# Redesigning a minibinder for a fungal bHLH protein

The target is a basic helix-loop-helix (bHLH) domain-containing protein from Lichtheimiaceae.

Target sequence: MNPSLRGQGPRRHPRDRMNHNANERLRRNLLNAQFDTLANLLPIPWNNHGRPTKRYIIEAALQWIEDIQYREFQYMEQVRHLQIENARLANEI

Starting minibinder, 85 residues: MRRREIRELRRERRALRKHLERIKKTVLGIWLNASADRGLSSEDREEFDEDYRQFRRLLKSTPGEPREEIKESLREVREIFPDDD

A model of the two together, with the target as the first chain:
């Protein structure tokens, strides 16, 4: 056992180990909840395969960010075209 | 007629921006919380570190996002999750 794995130096008291394990469980639960929140913000199918992996959720988030930016650009172009058409029609009348 | 269409498109664009901001904040919170989690096993920590590096590379390559906004978002999330007690 190497010294870094012995990480029991100042935390040799059994109560300190129990508090450390409870804090680790809390952090893991918070992390898992954050991944669930992210997955619910994404268009991920929750099929019969169960919960998506953390890696899949991260990759889906970045793909969705690119899709949102593309959709925003498309909306801006549609507005631009309508504004040009409105200006042309106003000049004809 | 065209004014109504423009208002609808602008409303949809604002909704997409709000959705994107929630996704970015959630992702940055994950980075900070995972980097502070000392309770993972060696195997779980290595897998998460790889996911974190991949995610950070992909987020940095996202077009249109200024680097300073990313740094400011990381500071906000770090205030929510202090590093130790």
């Amino acid at each position: 056992m190497n010294p870094s794995l012995r990480g029991q130096g100042p935390r040799r008291h059994p109560r300190d180990r129990m508090n450390h394990n409870a804090n680790e469980r809390l952090r893991r639960n918070l992390l898992n909840a954050q991944f669930d929140t992210l997955a619910n913000l994404l268009p991920i199918p929750w099929n019969n395969h169960g919960r998506p992996t953390k890696r899949y959720i991260i990759e889906a988030a970045l793909q969705w960010i690119e899709d949102i930016q593309y959709r925003e650009f498309q909306y801006m172009e549609q507005v631009r075209h309508l504004q040009i058409e409105n200006a042309r029609l106003a000049n004809e009348i | 007629m065209r004014r109504r269409e423009i208002r609808e498109l602008r409303r949809e664009r604002r909704a997409l921006r709000k959705h994107l901001e929630r996704i970015k904040k959630t992702v940055l919170g994950i980075w900070l919380n995972a980097s502070a989690d000392r309770g993972l096993s060696s195997e779980d920590r290595e897998e998460f570190d790889e996911d974190y590096r991949q995610f950070r590379r992909l987020l940095k390559s996202t077009p249109g996002e200024p680097r300073e906004e990313i740094k400011e978002s990381l500071r906000e999330v770090r205030e929510i999750f202090p590093d130790d007690d």

The site spans two target helices. One presents Leu31, Phe35, Leu38 and Leu41 beside the polar Gln34. The other carries a long hydrophobic stripe from Ile58 through Ile65 and Tyr75 to Leu82, interrupted by the acidic Glu72. The binder's first helix lies along both, with its second helix adding contacts alongside.

Every structure and outcome here comes from computational prediction, not measurement. Each variant is compared with its parent, the best design so far.

## 1. Leu16→Val and Asp51→Leu

With Leu16→Val and Asp51→Leu, predicted affinity holds steady. In the first helix, Val16 keeps leucine's contacts with target Ile68 and Tyr75, trading Arg71 for Glu72. In the second, Leu51 rests against target Ile58, which aspartate only grazed. The replacements may be neutral or may cancel out, and the parent stays.

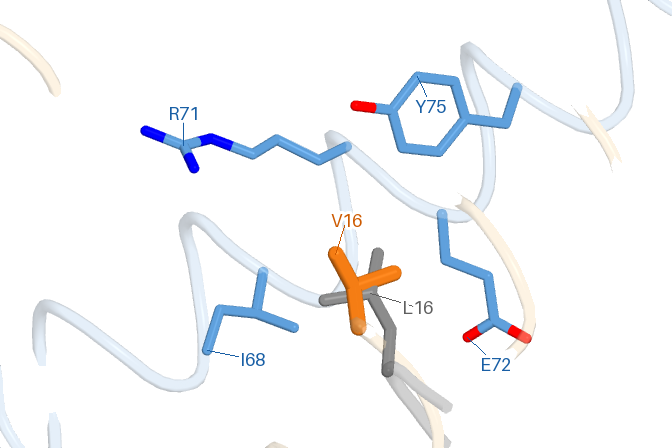
Leu16→Val, with the old side chain gray, the new one orange, and target Ile68, Arg71, Glu72 and Tyr75 blue. Only one of the repeated predictions is pictured each time, with dashes for its possible hydrogen bonds; the text follows the consensus of the predictions, so the two can differ.

## 2. Ala34→Val

The Ala34→Val variant is predicted to bind the target better. Alanine, late in the first helix, hardly reaches target Leu31, whereas valine sits against it. Its two extra methyl groups probably fill a small hydrophobic gap. The second helix also gains contacts with target Leu62 and Ile65. This variant becomes the parent.

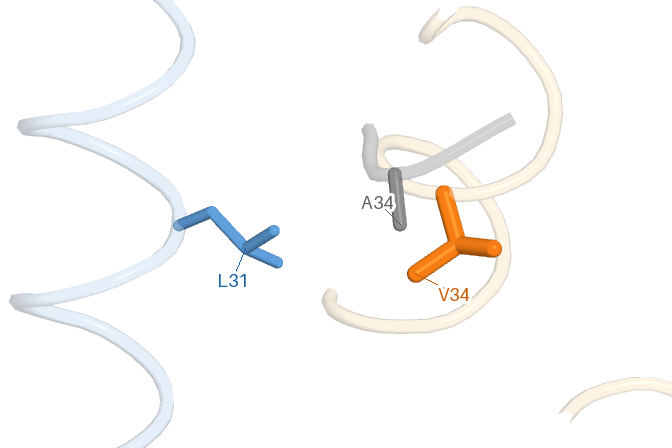
Ala34→Val beside target Leu31.

## 3. Arg13→Tyr and His19→Ile

Set against the parent, the variant with Arg13→Tyr and His19→Ile shows far inferior predicted binding. In the parent's first helix, Arg13 forms a salt bridge with target Glu72, while His19 hydrogen-bonds to target Trp64 and the backbone of target Leu41.

The variant cannot be placed reliably, so its contacts are unknown. Lost polar bonds or poorly fitting side chains could be responsible, and neither replacement is kept.

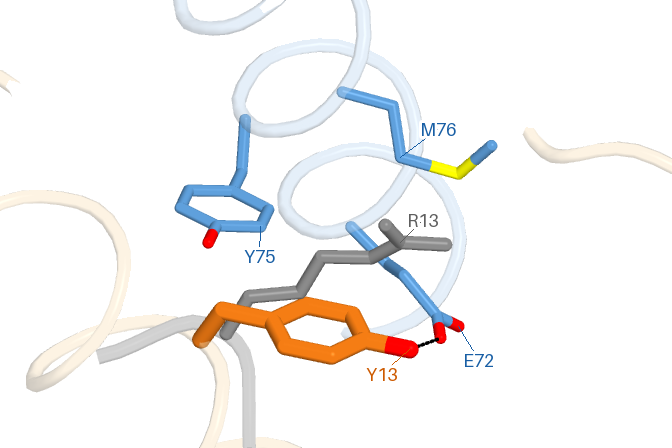
Arg13→Tyr with target Glu72, Tyr75 and Met76.

## 4. Leu9→Glu, Trp31→Val and Ala36→Tyr

For the variant combining Leu9→Glu, Trp31→Val and Ala36→Tyr, all in the first helix, computed affinity declines. Leu9 touches target Tyr75, Gln78 and Val79, but glutamate retains only Tyr75. Binder position 31 makes no consistent target contact either way, and Tyr36 leans more fully on target Arg27.

A charge on a largely hydrophobic patch is a plausible cost, though three replacements and a shifted binder leave the cause open. The parent stays.

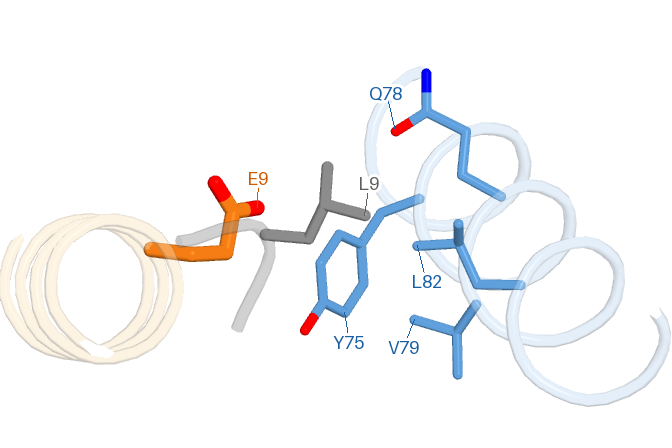
Leu9→Glu with target Tyr75, Gln78, Val79 and Leu82.

## 5. Gly64→Gln

The Gly64→Gln variant is expected to bind the target better. This binder loop position goes from no stable contact to just brushing target Phe73. Elsewhere, binder Glu47 meets target Arg55, while some contacts early in the first helix disappear. These changes do not readily explain the gain, but Gln64 is carried forward.

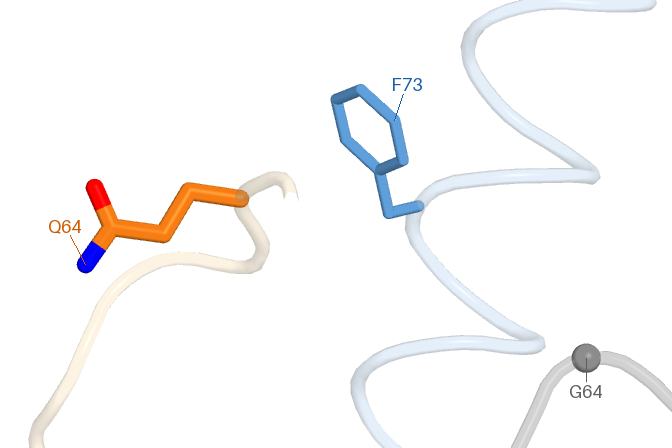
Gly64→Gln near target Phe73, with the old binder overlaid on the new pose.

## 6. Leu20→Phe and Leu59→Gln

Compared with the parent, the variant with Leu20→Phe and Leu59→Gln has far inferior modelled binding. Leu20 in the first helix sits against target Ile65, and Leu59 in the second skims target Ile65 and Gln69.

No dependable arrangement emerges for the variant. Phenylalanine may crowd the interface, or glutamine may weaken the binder's hydrophobic packing. Both are dropped.

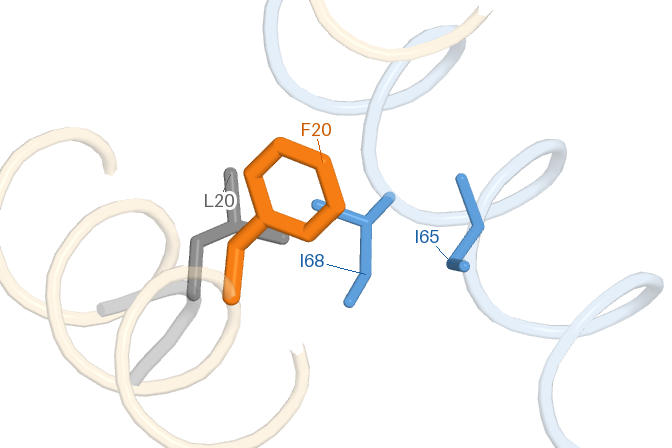
Leu20→Phe with target Ile65 and Ile68.

## 7. Asn33→Thr and Asp51→Trp

With Asn33→Thr and Asp51→Trp, predicted affinity improves. In the first helix, Thr33 preserves asparagine's hydrogen bond to target Gln34 and adds contacts with target Leu30 and Leu31. Having both a hydroxyl and a methyl group seems to suit this mixed surface.

Trp51 gives up a salt bridge to target Arg55 but stays against target Ile58. Neither replacement can be credited alone, and both enter the parent.

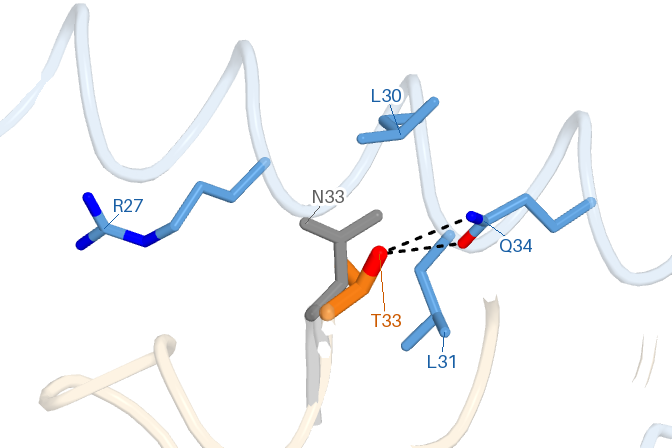
Asn33→Thr among target Arg27, Leu30, Leu31 and Gln34.

## 8. Arg2→Tyr, Ile6→Trp and Gly29→Pro

The variant with Arg2→Tyr, Ile6→Trp and Gly29→Pro is predicted to bind worse. Near the binder's N terminus, Tyr2 keeps the contact with target Leu82, reaches target Leu89 and hydrogen-bonds to target Glu85. Trp6, however, only grazes target Leu82, where isoleucine sat firmly.

Pro29 retains the backbone hydrogen bond to target Gln34, but proline lacks an amide hydrogen and may strain the first helix. The parent is unchanged.

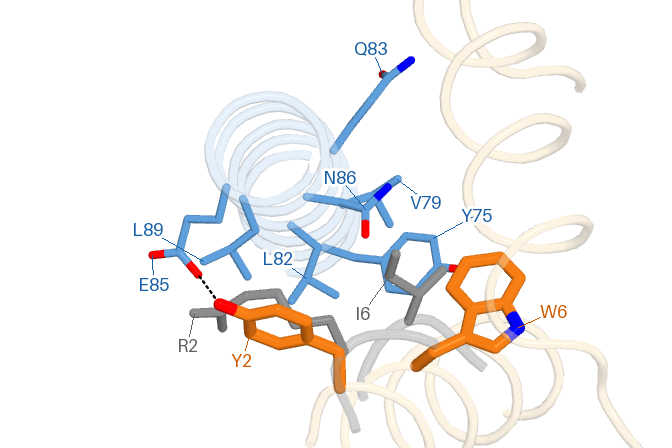
Arg2→Tyr and Ile6→Trp with target residues including Val79, Leu82, Glu85 and Leu89.

## 9. Leu9→Met and Arg17→Met

Set beside the parent, the variant with Leu9→Met and Arg17→Met is indistinguishable in computed binding. Met9 covers target Tyr75, Gln78 and Val79 as leucine does, and Met17, two turns along, lies against target Glu72 as arginine does. Flexible methionine apparently reproduces the existing packing. Neither replacement is adopted.

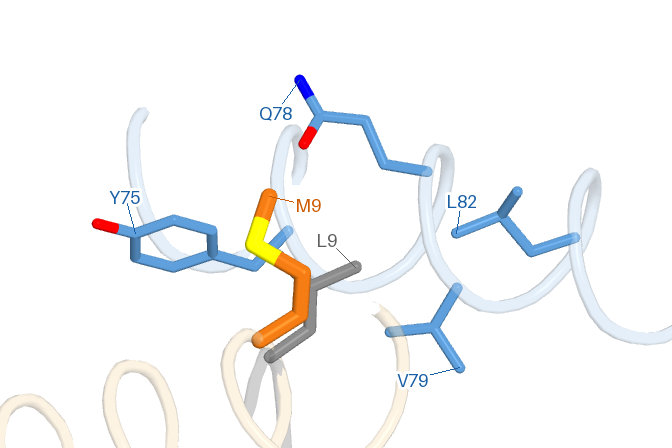
Leu9→Met with target Tyr75, Gln78, Val79 and Leu82.

## 10. Glu12→Lys, Arg13→Ala and Phe55→Tyr

With Glu12→Lys, Arg13→Ala and Phe55→Tyr, modelled affinity improves. Lys12 stays against target Tyr75 without glutamate's hydrogen bond. Ala13 keeps target Tyr75 and Met76 but loses the salt bridge to Glu72, which therefore seems dispensable here. In the second helix, Tyr55 touches target Ile65 as phenylalanine did.

The binder also shifts, bringing its Leu16 against target Glu72 and its Pro63 against target Phe73. This reseating may matter more than any one side chain. All three replacements are carried forward.

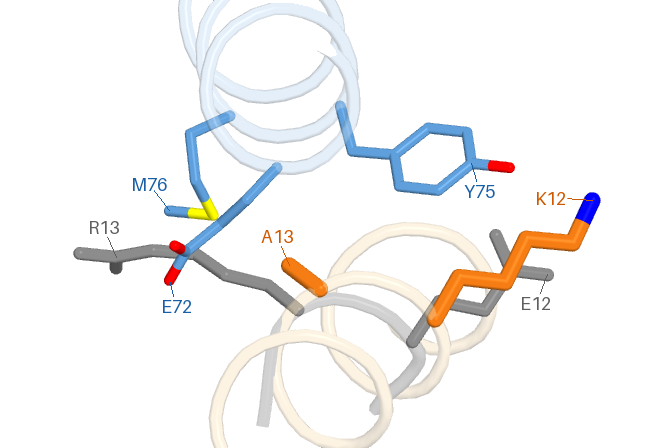
Arg13→Ala and Glu12→Lys with target Glu72, Tyr75 and Met76.

## 11. Leu9→Phe

The Leu9→Phe variant is expected to bind about as well as the parent. The ring keeps target Tyr75 and Gln78 and trades Val79 for Leu82, while binder Arg2 and Glu5 lose touch with that same leucine. Packing appears to be redistributed without a net gain, and Leu9 stays.

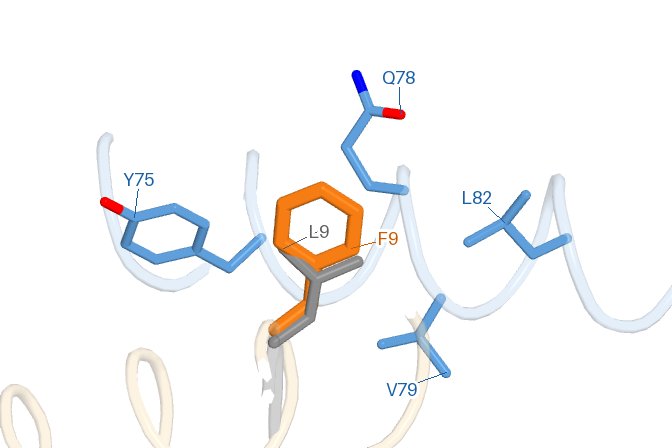
Leu9→Phe beside target Tyr75, Gln78, Val79 and Leu82.

## 12. His19→Glu

Against the parent, the His19→Glu variant shows comparable predicted binding. Glutamate loses histidine's packing and backbone hydrogen bond with target Leu41, but still touches target Ile68 and hydrogen-bonds to target Trp64. Both side chains can accept a bond from tryptophan's ring NH, which may be the job that matters here. His19 remains.

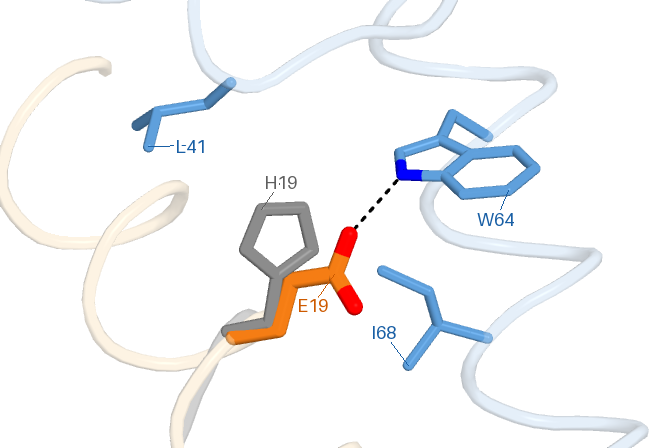
His19→Glu with target Leu41, Trp64 and Ile68.

## 13. Thr26→Ala

For the Thr26→Ala variant, computed affinity holds steady. This first-helix position lets go of target Thr37 but keeps Leu38. The lost contact may be minor, or alanine's preference for helices may offset it. The parent stays.

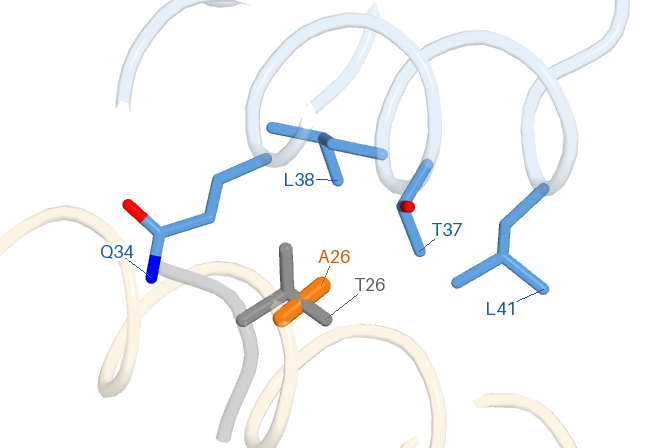
Thr26→Ala with target Gln34, Thr37, Leu38 and Leu41.

## 14. Leu9→Phe, Phe48→Tyr and Tyr55→Gly

The variant with Leu9→Phe, Phe48→Tyr and Tyr55→Gly is predicted to bind worse. Phe9 repeats the contact swap that was neutral alone. In the second helix, Tyr48 keeps target Ile58 and adds Phe35. Gly55 loses target Ile65 and only brushes Leu62, and the binder shifts.

Exchanging a ring for glycine removes packing and probably loosens the helix, although Tyr48 could contribute too. None is kept.

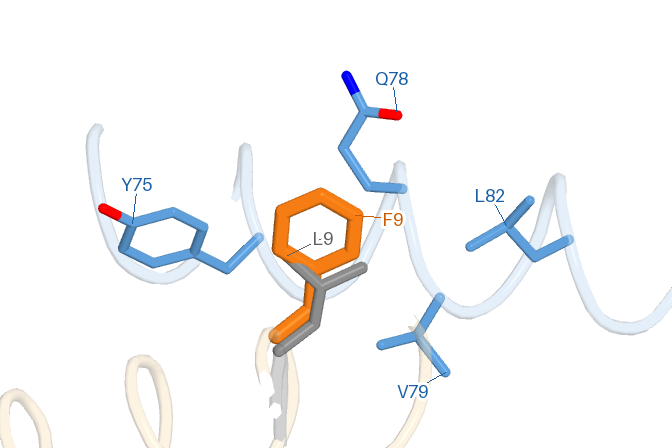
Leu9→Phe in this variant, with target Tyr75, Gln78, Val79 and Leu82.

## 15. His19→Glu and Ile23→Leu

Compared with the parent, the variant with His19→Glu and Ile23→Leu is indistinguishable in modelled binding. Glu19 again holds target Trp64 and Ile68 while releasing Leu41. One turn along, Leu23 spans target Leu41 and Ile65 just as isoleucine does, suggesting that either branching pattern fits. The parent is retained.

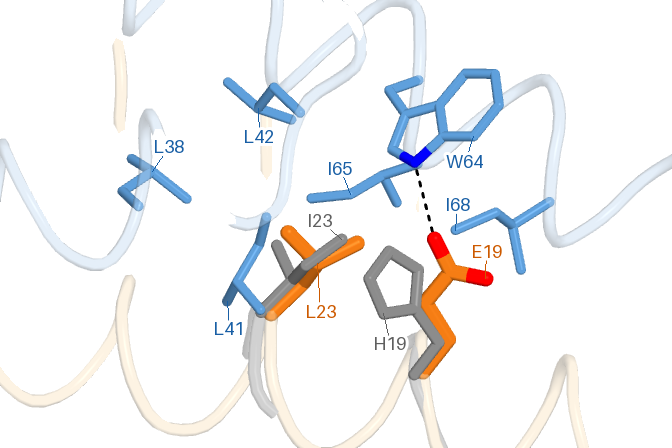
Ile23→Leu and His19→Glu with target Leu38, Leu41, Leu42, Trp64, Ile65 and Ile68.

## 16. Leu20→Ala and Phe48→Tyr

With Leu20→Ala and Phe48→Tyr, predicted affinity declines. Ala20 loses leucine's contact with target Ile65 and scarcely reaches Ile68. Tyr48 again adds target Phe35 to its contact with Ile58.

A gap over target Ile65 is a plausible cause. However, both variants containing Tyr48 fare worse, so its hydroxyl may also carry a cost. Neither replacement is adopted.

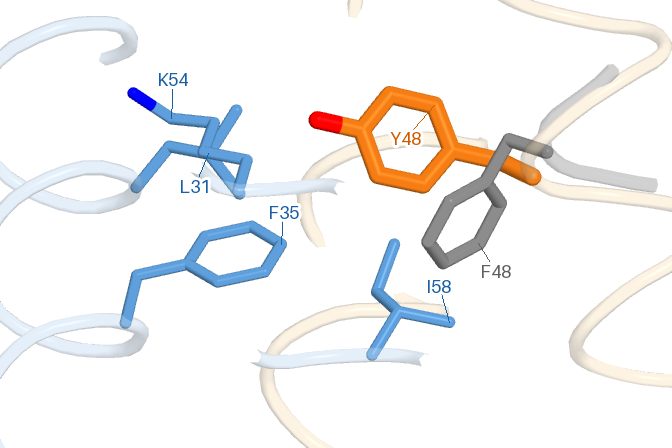
Phe48→Tyr with target Leu31, Phe35, Lys54 and Ile58.

## What this target wants from a binder

The best design is variant 10, which carries Glu12→Lys, Arg13→Ala, Asn33→Thr, Ala34→Val, Asp51→Trp, Phe55→Tyr and Gly64→Gln. It is predicted to bind far better than the starting design, with a confidently modelled interface.

Final sequence: MRRREIRELRRKARALRKHLERIKKTVLGIWLTVSADRGLSSEDREEFDEWYRQYRRLLKSTPQEPREEIKESLREVREIFPDDD

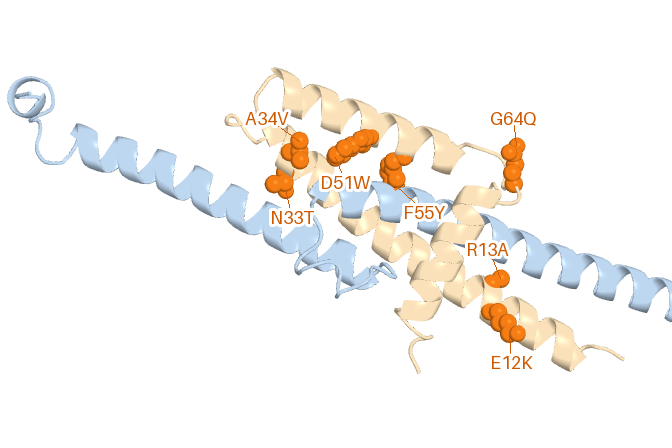
The final complex, with the target pale blue, the binder pale orange, and side chains that differ from the start as orange spheres.

The predictions favor a long hydrophobic face on the binder's first helix. Leu9 and Leu16 flank target Tyr75, Leu20 and Ile23 cover target Ile65, and Val27 and Ile30 meet target Leu38. Val34 against target Leu31 is the clearest isolated packing gain. From the second helix, aromatic Phe48 and Trp51 cover target Ile58, and Tyr55 adds to the cover on target Ile65.

Polar groups appear to fit where they have partners: histidine or glutamate at binder position 19 for target Trp64, and threonine at 33 for target Gln34. Glutamine is favored over glycine at binder position 64, for unclear reasons. The binder also tolerates methionine or phenylalanine at 9, leucine at 23, and alanine at 13 or 26.

The cautions are less certain, since each comes from combined replacements. The predictions favor avoiding a charge at binder position 9, a much larger or smaller residue at 20, proline at 29, tyrosine at 48, glycine at 55, and the pairing of Tyr13 with Ile19.